Designing a nanobody against FosA

A proline in a loop of the target, glutathione transferase FosA from Chlorobiaceae, sits among the starting nanobody's side chains, while the binder's CDR3 loop reaches a helical surface of mixed nonpolar and acidic residues. All structures and outcomes here are computed predictions, plausible but unverified by measurement.

Target sequence: MRRPKLTGINQITLRVNDMRVAEEFYVELLGFHVDRRAGANIVYLRINSDLLVLVKAETPGMAESRDIRVDHFGFRLSTDVEVDDAAAFLEDQGVHMVTRPANRREGRAFFVMDPDGNLVEFYSMKSRGSEAPQEIDTTSAARQAAEVRKSLSSESEQPKPRRSRK

Starting nanobody: QVQLVETGGGSVQAGDSLTLSCAASERISDFNWMGWYRQVPGKEREPVAALNVDDDDTNYADSVEGRFTISRDNAKNTMYLRMSSLKPEDTAVYYCAAIVRIGRYNFRKYWGQGTQVTVSS

Computed backbone of the complex, before any changes:
Amino acid sequence: MRRPKLTGINQITLRVNDMRVAEEFYVELLGFHVDRRAGANIVYLRINSDLLVLVKAETPGMAESRDIRVDHFGFRLSTDVEVDDAAAFLEDQGVHMVTRPANRREGRAFFVMDPDGNLVEFYSMKSRGSEAPQEIDTTSAARQAAEVRKSLSSESEQPKPRRSRK
Amino acid sequence: QVQLVETGGGSVQAGDSLTLSCAASERISDFNWMGWYRQVPGKEREPVAALNVDDDDTNYADSVEGRFTISRDNAKNTMYLRMSSLKPEDTAVYYCAAIVRIGRYNFRKYWGQGTQVTVSS
């Protein structure tokens, strides 16, 4: 037997609470193309060979469960400038900005929440061979995502007092 | 800000009925979804029943279908969970929840404080 000859990760399927709102976000705002529909409850979206499938949830949910095993997913942009432009555009359109663009070891990125509470990353990648730690302020993509996830958990709890005289 | 307050929990015997209430601080006719969840210590919250505010479509967990009924009264700004034929396995903290649109692409989930239901055999 041989291992599978995988060619990439080309699909994710999201359960969405409101199909119309999800389409406004992913099609109208982000520019995914509608590939096809299967009734009122399934929409197949595409960018190039990548599929994003929306399935209407039978019960309402938000992607904030402690038992989530998918931390986030991301959409890649060609350049750091495009990352900055996307962040400005999404903020202007009223998207829930979790972070604004910041540099990291692998490139430049920011995070938002989609309408269903999924953490979504927008990022660019440095050229191959240019990925090297240079300064203490340059963090890895994995560490950046962990800090973002930690900050979201703190927003749902009362802040702990720091060591202050307050 | 949306506040949800559960009442009606308590201790009952297997086979009994109990009705939970969830009073909301905002008009529930303006919500998108409302529902009930329950949690047994050491486990995740699990959905029990949900109601789509737009069309009143309902959905139930397999373990409670036929025994539990979710409903609402817009005039009283209250959602209900009528639980009949209760079993010891229904013992849990029950939470009401709502999903409310707060912006074009921004939704927020609100939780009540929870109410204990205990079913003795």

Numbering runs sequentially along each chain, without an antibody scheme. Replacements are always in the binder, and each candidate is compared with the parent sequence, the best design so far.

1. Does changing Asn32 to Tyr and Asn52 to Leu compromise binding? Yes, predicted binding is compromised. In CDR1, Tyr32 rests against target Asn17 and Asp18 and hydrogen-bonds to the backbone of Asp18, which Asn32 only grazes. Position 52 in CDR2 stays marginal. These added contacts do not explain the decline.

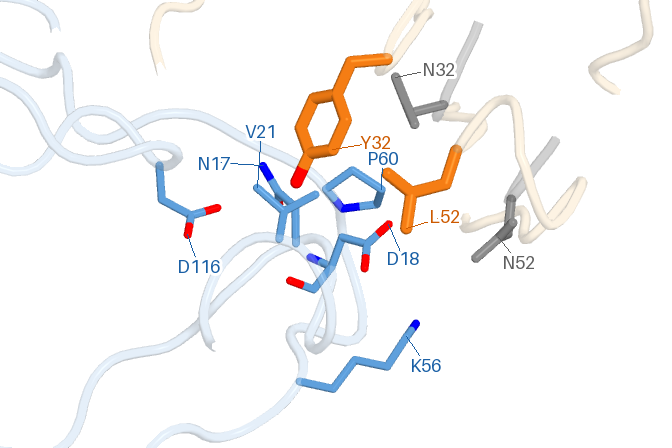
Asn32 to Tyr and Asn52 to Leu near target Asn17, Asp18 and Lys56, with old side chains gray, new ones orange and target residues blue. Dashes in these pictures mark polar contacts in a single prediction; the description keeps to bonds found in a majority of the models.

2. Would the candidate with Asp30 to Asn and Trp33 to Ala bind more weakly than the parent sequence, or more strongly? Far more weakly, the prediction says, and no reliable pose emerges. Asp30 has no lasting contact, whereas Trp33 covers target Asn17 and Pro60, so losing that bulk is the likelier cause.

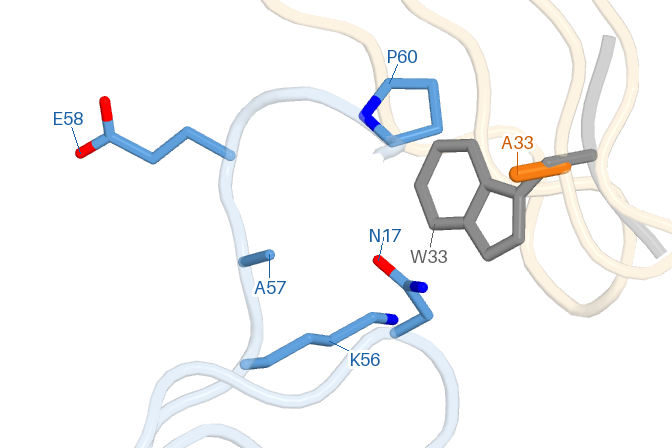
Trp33 to Ala beside target Asn17 and Pro60.

3. Are Trp33 to Leu, Asn59 to Tyr, Arg101 to Pro and Arg104 to Tyr together likely to harm binding? Yes, the predicted harm is large. The binder can no longer be placed with confidence. Proline cannot keep Arg101's salt bridge to target Glu24 and may distort CDR3, while the replacements at 33 and 59 alter residues touching target Pro60 and Glu58. No single replacement can be blamed.

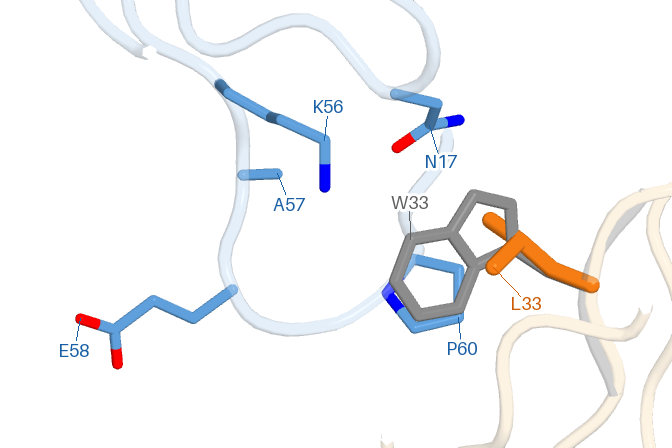
Trp33 to Leu, laid onto the parent's pose, near target Asn17, Glu58 and Pro60.

4. Do Tyr105 to Phe and Asn106 to Thr compromise binding? They don't; they strengthen it in the model. Phe105 keeps tyrosine's contacts with target Glu24, Phe25, Leu29 and Val95 and adds Pro115, suggesting that this largely nonpolar patch suits a ring without a hydroxyl. Thr106 sits more loosely on target His96, while binder Asp55 and Arg104 gain salt bridges to target Lys56 and Glu24, respectively. Both replacements carry forward.

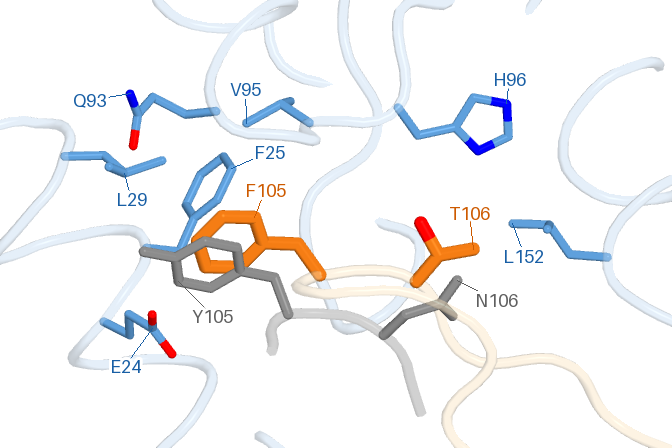
Tyr105 to Phe and Asn106 to Thr near target Phe25, Leu29, Val95 and His96.

5. Would Arg108 to Lys with Lys109 to Val make binding weaker or stronger? Stronger, most likely, by prediction. Lys108 keeps the contact with target Leu152, extends along Ser153 and Ser154, and forms a salt bridge with Glu157. Val109 trades a salt bridge to target Glu64 for nonpolar contact with Met62, preserving its backbone hydrogen bonds to Leu152 and Ser154. Either could help, and both join the parent sequence.

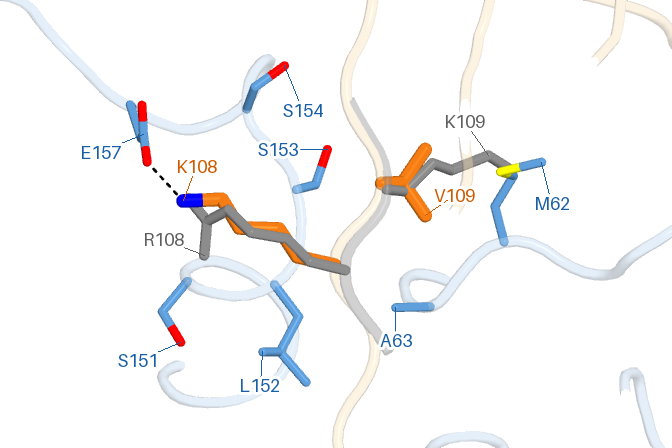
Arg108 to Lys and Lys109 to Val near target Met62, Leu152 and Glu157.

6. Is Ile99 to Glu with Arg104 to Gly likely to be harmful? Yes, it is predicted to be very harmful, leaving no dependable pose. Glutamate brings charge to where Ile99 meets the target's nonpolar Pro60 and Met62. Glycine removes the side chain that pairs with target Glu24 and hydrogen-bonds to Gln93. Both could be costly.

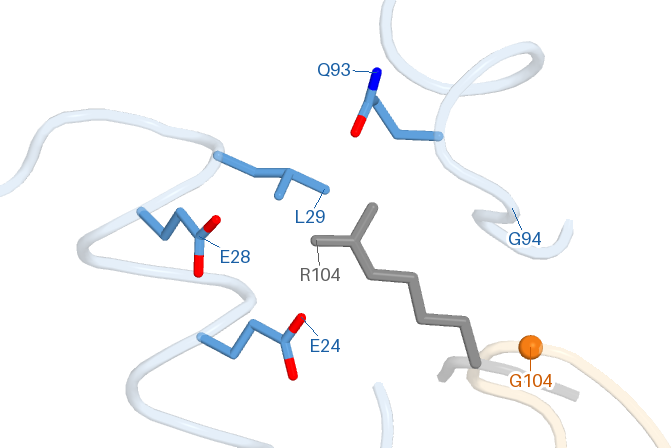
Arg104 to Gly, laid onto the parent's pose, near target Glu24, Glu28 and Gln93.

7. Does binding suffer with Asn52 to Ser and Phe105 to Gly? Yes, modelled binding suffers severely, and the complex becomes uncertain. Asn52 only brushes target Lys56, so the more plausible cause is stripping the ring from the patch around target Phe25, Leu29 and Val95.

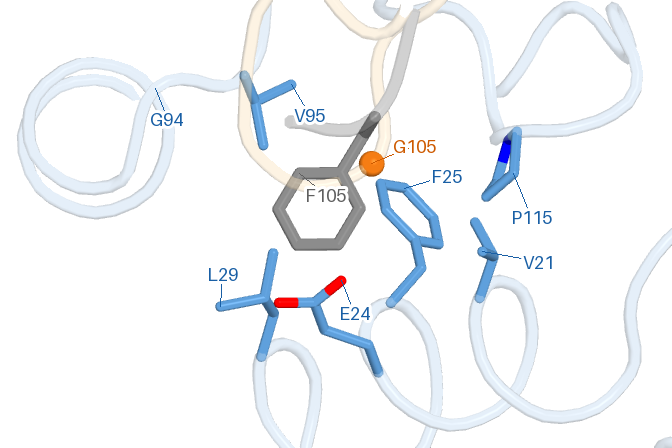
Phe105 to Gly beside target Phe25, Leu29, Val95 and Pro115.

8. Would a candidate with Arg104 to Tyr and Tyr110 to Ser bind more weakly or more strongly? Much more weakly, as computed. Tyr104 hydrogen-bonds to target Glu24 but lacks arginine's charge and its bonds to Gln93, and binder Arg101 also loses its bridge to Glu24. Ser110 swaps packing against target Ser154 for a hydrogen bond. Losing both charge pairs probably matters.

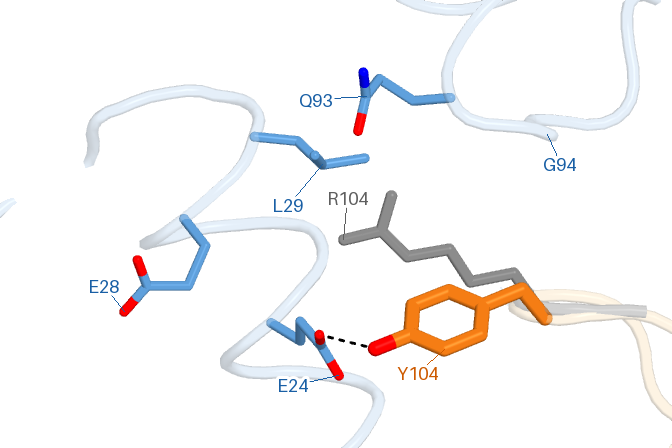
Arg104 to Tyr near target Glu24, Glu28 and Gln93.

9. Are Trp33 to Ile and Ile99 to Glu likely to hurt binding? Yes, a large loss is expected. Ile33 still covers target Pro60 but lacks tryptophan's hydrogen bond to the Asn17 backbone. Glu99 gives up isoleucine's close fit against target Pro60 and Met62, consistent with a carboxylate being unwelcome on this nonpolar surface.

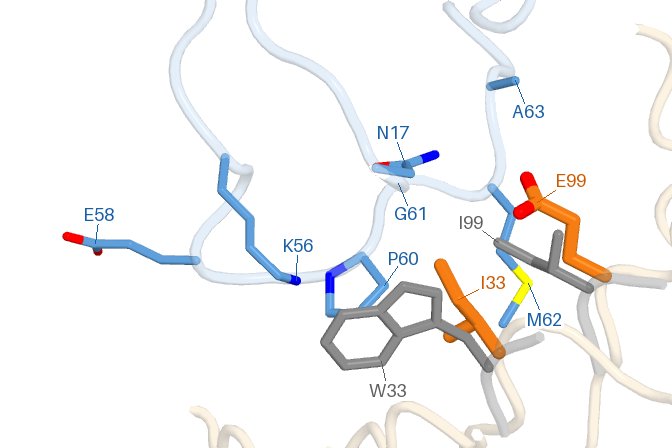
Trp33 to Ile and Ile99 to Glu near target Asn17, Pro60 and Met62.

10. Do Ala50 to Gly and Tyr110 to Met compromise binding? No, predicted binding is about the same. Glycine gives up alanine's contact with target Pro60, while methionine lies against target Ser154 as tyrosine does. The pair seems tolerated, but the parent sequence stays unchanged.

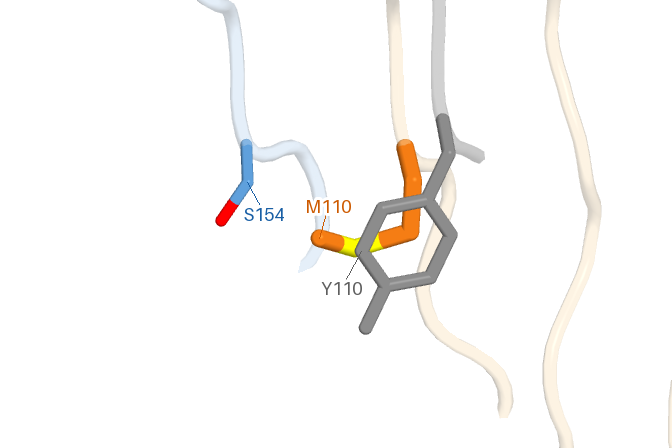
Tyr110 to Met beside target Ser154.

11. Would Trp33 to Ile with Val109 to Leu leave binding weaker or stronger? Weaker, the model suggests. Leu109 reproduces valine's contacts. Ile33 keeps touching target Pro60, but the hydrogen bond to the target's Asn17 backbone disappears, as does binder Asn32's bond to target Asp18. Those polar losses may account for the drop.

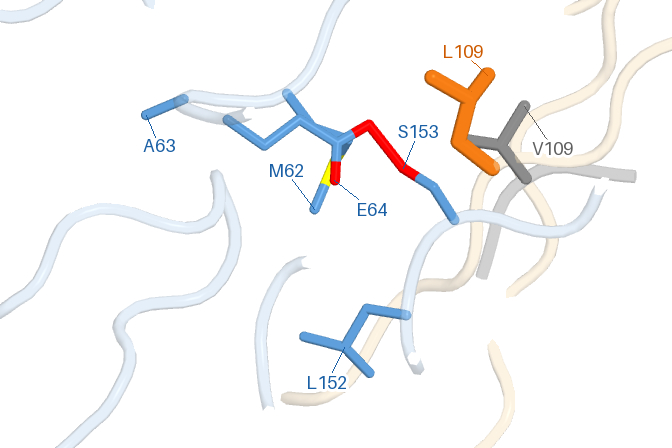
Val109 to Leu near target Met62 and Leu152.

12. Is Phe105 to Leu with Phe107 to Asn likely to damage binding? Yes, the predicted damage is severe, with no convincing arrangement of the two proteins. In the parent sequence, Phe107 lies on target Val21 and Pro115, adjoining the patch under binder Phe105. A smaller side chain and a polar one probably cover this surface poorly.

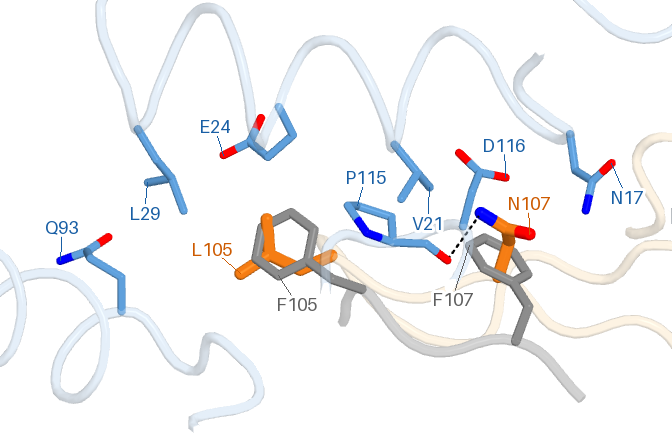
Phe105 to Leu and Phe107 to Asn near target Val21, Leu29 and Pro115.

13. Is binding compromised by Asp54 to Glu and Phe105 to Ile? Yes, computed binding falls sharply. Glu54 gains a salt bridge to target Arg20 but remains near the like charge of Asp18. Ile105 picks up target Val21 and loses Leu29, hinting that a branched side chain cannot match the ring's reach. Binder Lys108 also loses its bridge to target Glu157.

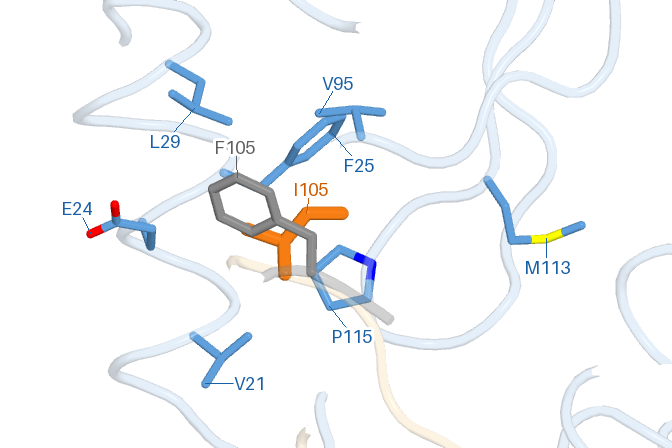
Phe105 to Ile near target Val21, Phe25, Leu29 and Val95.

14. Would Asn32 to His, Trp33 to Ile, Asn52 to Ile and Gly103 to Lys together weaken binding or strengthen it? Most likely strengthen it, according to the model. His32 and Ile33 replace hydrogen bonds with packing on target Asp18 and Asn17, respectively. Positions 52 and 103, previously marginal or free, now meet target Asp18 and Gly94. The pose shifts, and binder Asp55 pairs with target Arg20. Since Ile33 also appears in poorer candidates, its value may depend on its companions. All four replacements carry forward.

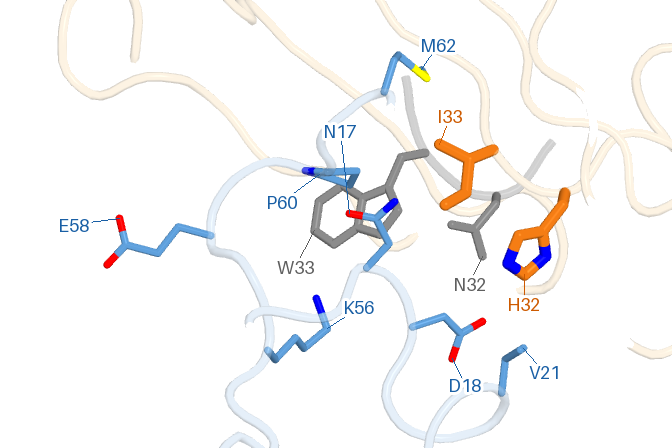
Trp33 to Ile and Asn32 to His near target Asn17, Asp18 and Pro60.

15. Are Phe105 to Gln and Lys108 to Arg likely to be harmful? Yes, they are predicted to be highly harmful. Gln105 hydrogen-bonds to target Glu24 and the Val21 backbone but loses Leu29. Arg108 makes no stable contact, forfeiting the bridge to target Glu157. The new hydrogen bonds apparently cannot repay these losses.

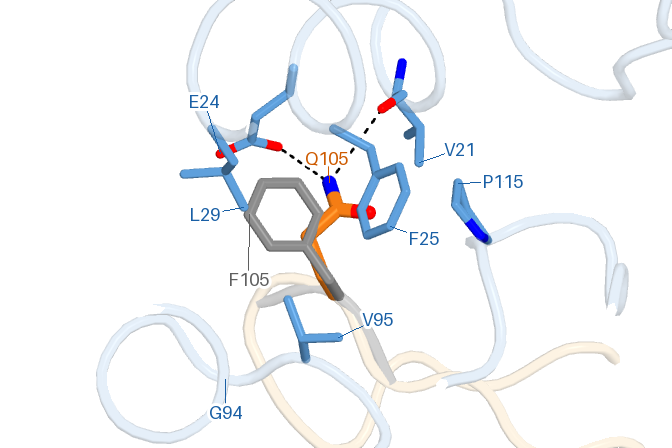
Phe105 to Gln near target Val21, Glu24, Phe25 and Leu29.

16. Do Asp55 to Asn and Phe105 to Gly compromise binding? Yes, predicted binding is badly compromised, and no trustworthy pose remains. Asparagine lacks the charge that pairs with target Arg20, and glycine again removes the ring from target Phe25, Leu29 and Val95. Both may contribute.

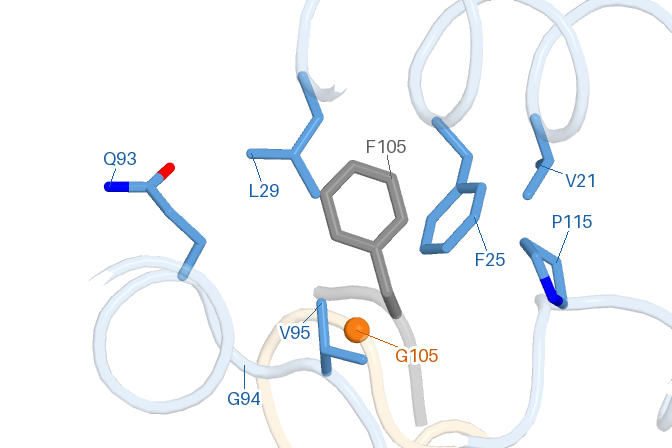
Phe105 to Gly, laid onto the parent's pose, near target Phe25, Leu29 and Val95.

17. Would the candidate with His32 to Asn, Ile52 to Leu, Asp55 to Ser and Thr106 to Phe bind more weakly or more strongly? Far more weakly, by prediction. Asn32 regains its hydrogen bond to target Asp18, but Leu52 only skims that residue and Ser55 loses target Arg20. Phe106 reaches target Val148 and Leu152 at the expense of threonine's hydrogen bonds to the Gly94 and His96 backbone. Binder Arg101 and Lys108 lose their salt bridges too, so polar losses probably outweigh the added packing.

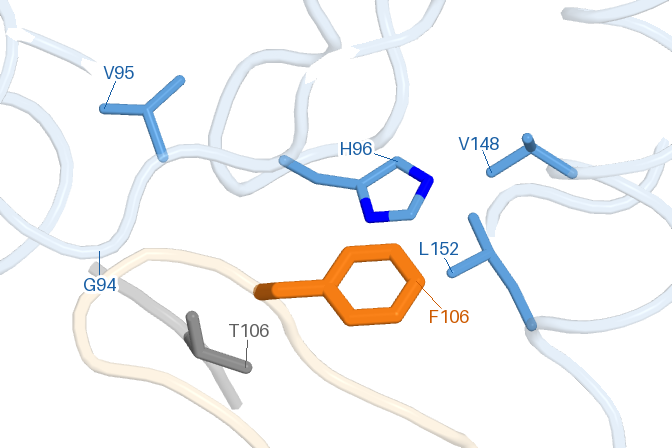
Thr106 to Phe near target Gly94, His96, Val148 and Leu152.

The best design is candidate 14, which also carries the replacements from candidates 4 and 5. It is predicted to bind far better than the starting nanobody, with a confidently modelled interface.

Final sequence: QVQLVETGGGSVQAGDSLTLSCAASERISDFHIMGWYRQVPGKEREPVAALIVDDDDTNYADSVEGRFTISRDNAKNTMYLRMSSLKPEDTAVYYCAAIVRIKRFTFKVYWGQGTQVTVSS

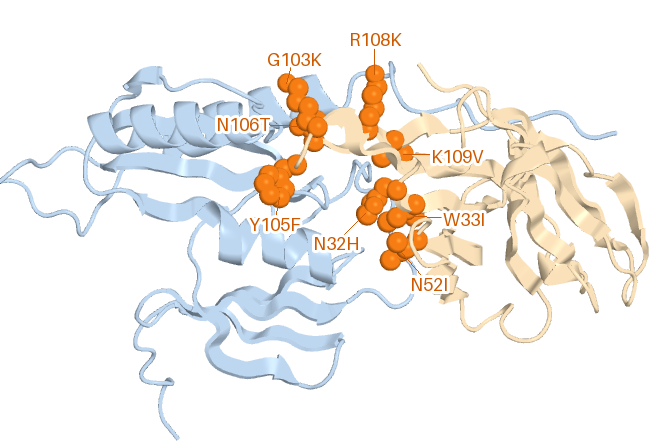
The final complex, with the target pale blue, the binder pale orange and side chains that differ from the start as orange spheres.

What does this target want from a binder? The predictions favor phenylalanines at binder positions 105 and 107, covering target Val21, Phe25, Leu29, Val95 and Pro115, with Thr106 between them bonding to the target backbone. They also favor matched charges: binder Arg101 and Arg104 at target Glu24, Arg104 also at Glu28, binder Lys108 at target Glu157, and binder Asp55 at target Arg20.

The target's Pro60 and Met62 loop appears to suit nonpolar partners, here binder Ile33, Ile99 and Val109, with framework Tyr37 supplying a hydrogen bond to its backbone. Ile33 is favored only alongside His32, Ile52 and Lys103, while binder positions 50 and 110 allow some latitude.

The predictions argue against a nonaromatic residue at 105, glutamate at 99, alanine at 33 and losing arginine at 104. Because every candidate combines replacements, each of these preferences remains an inference.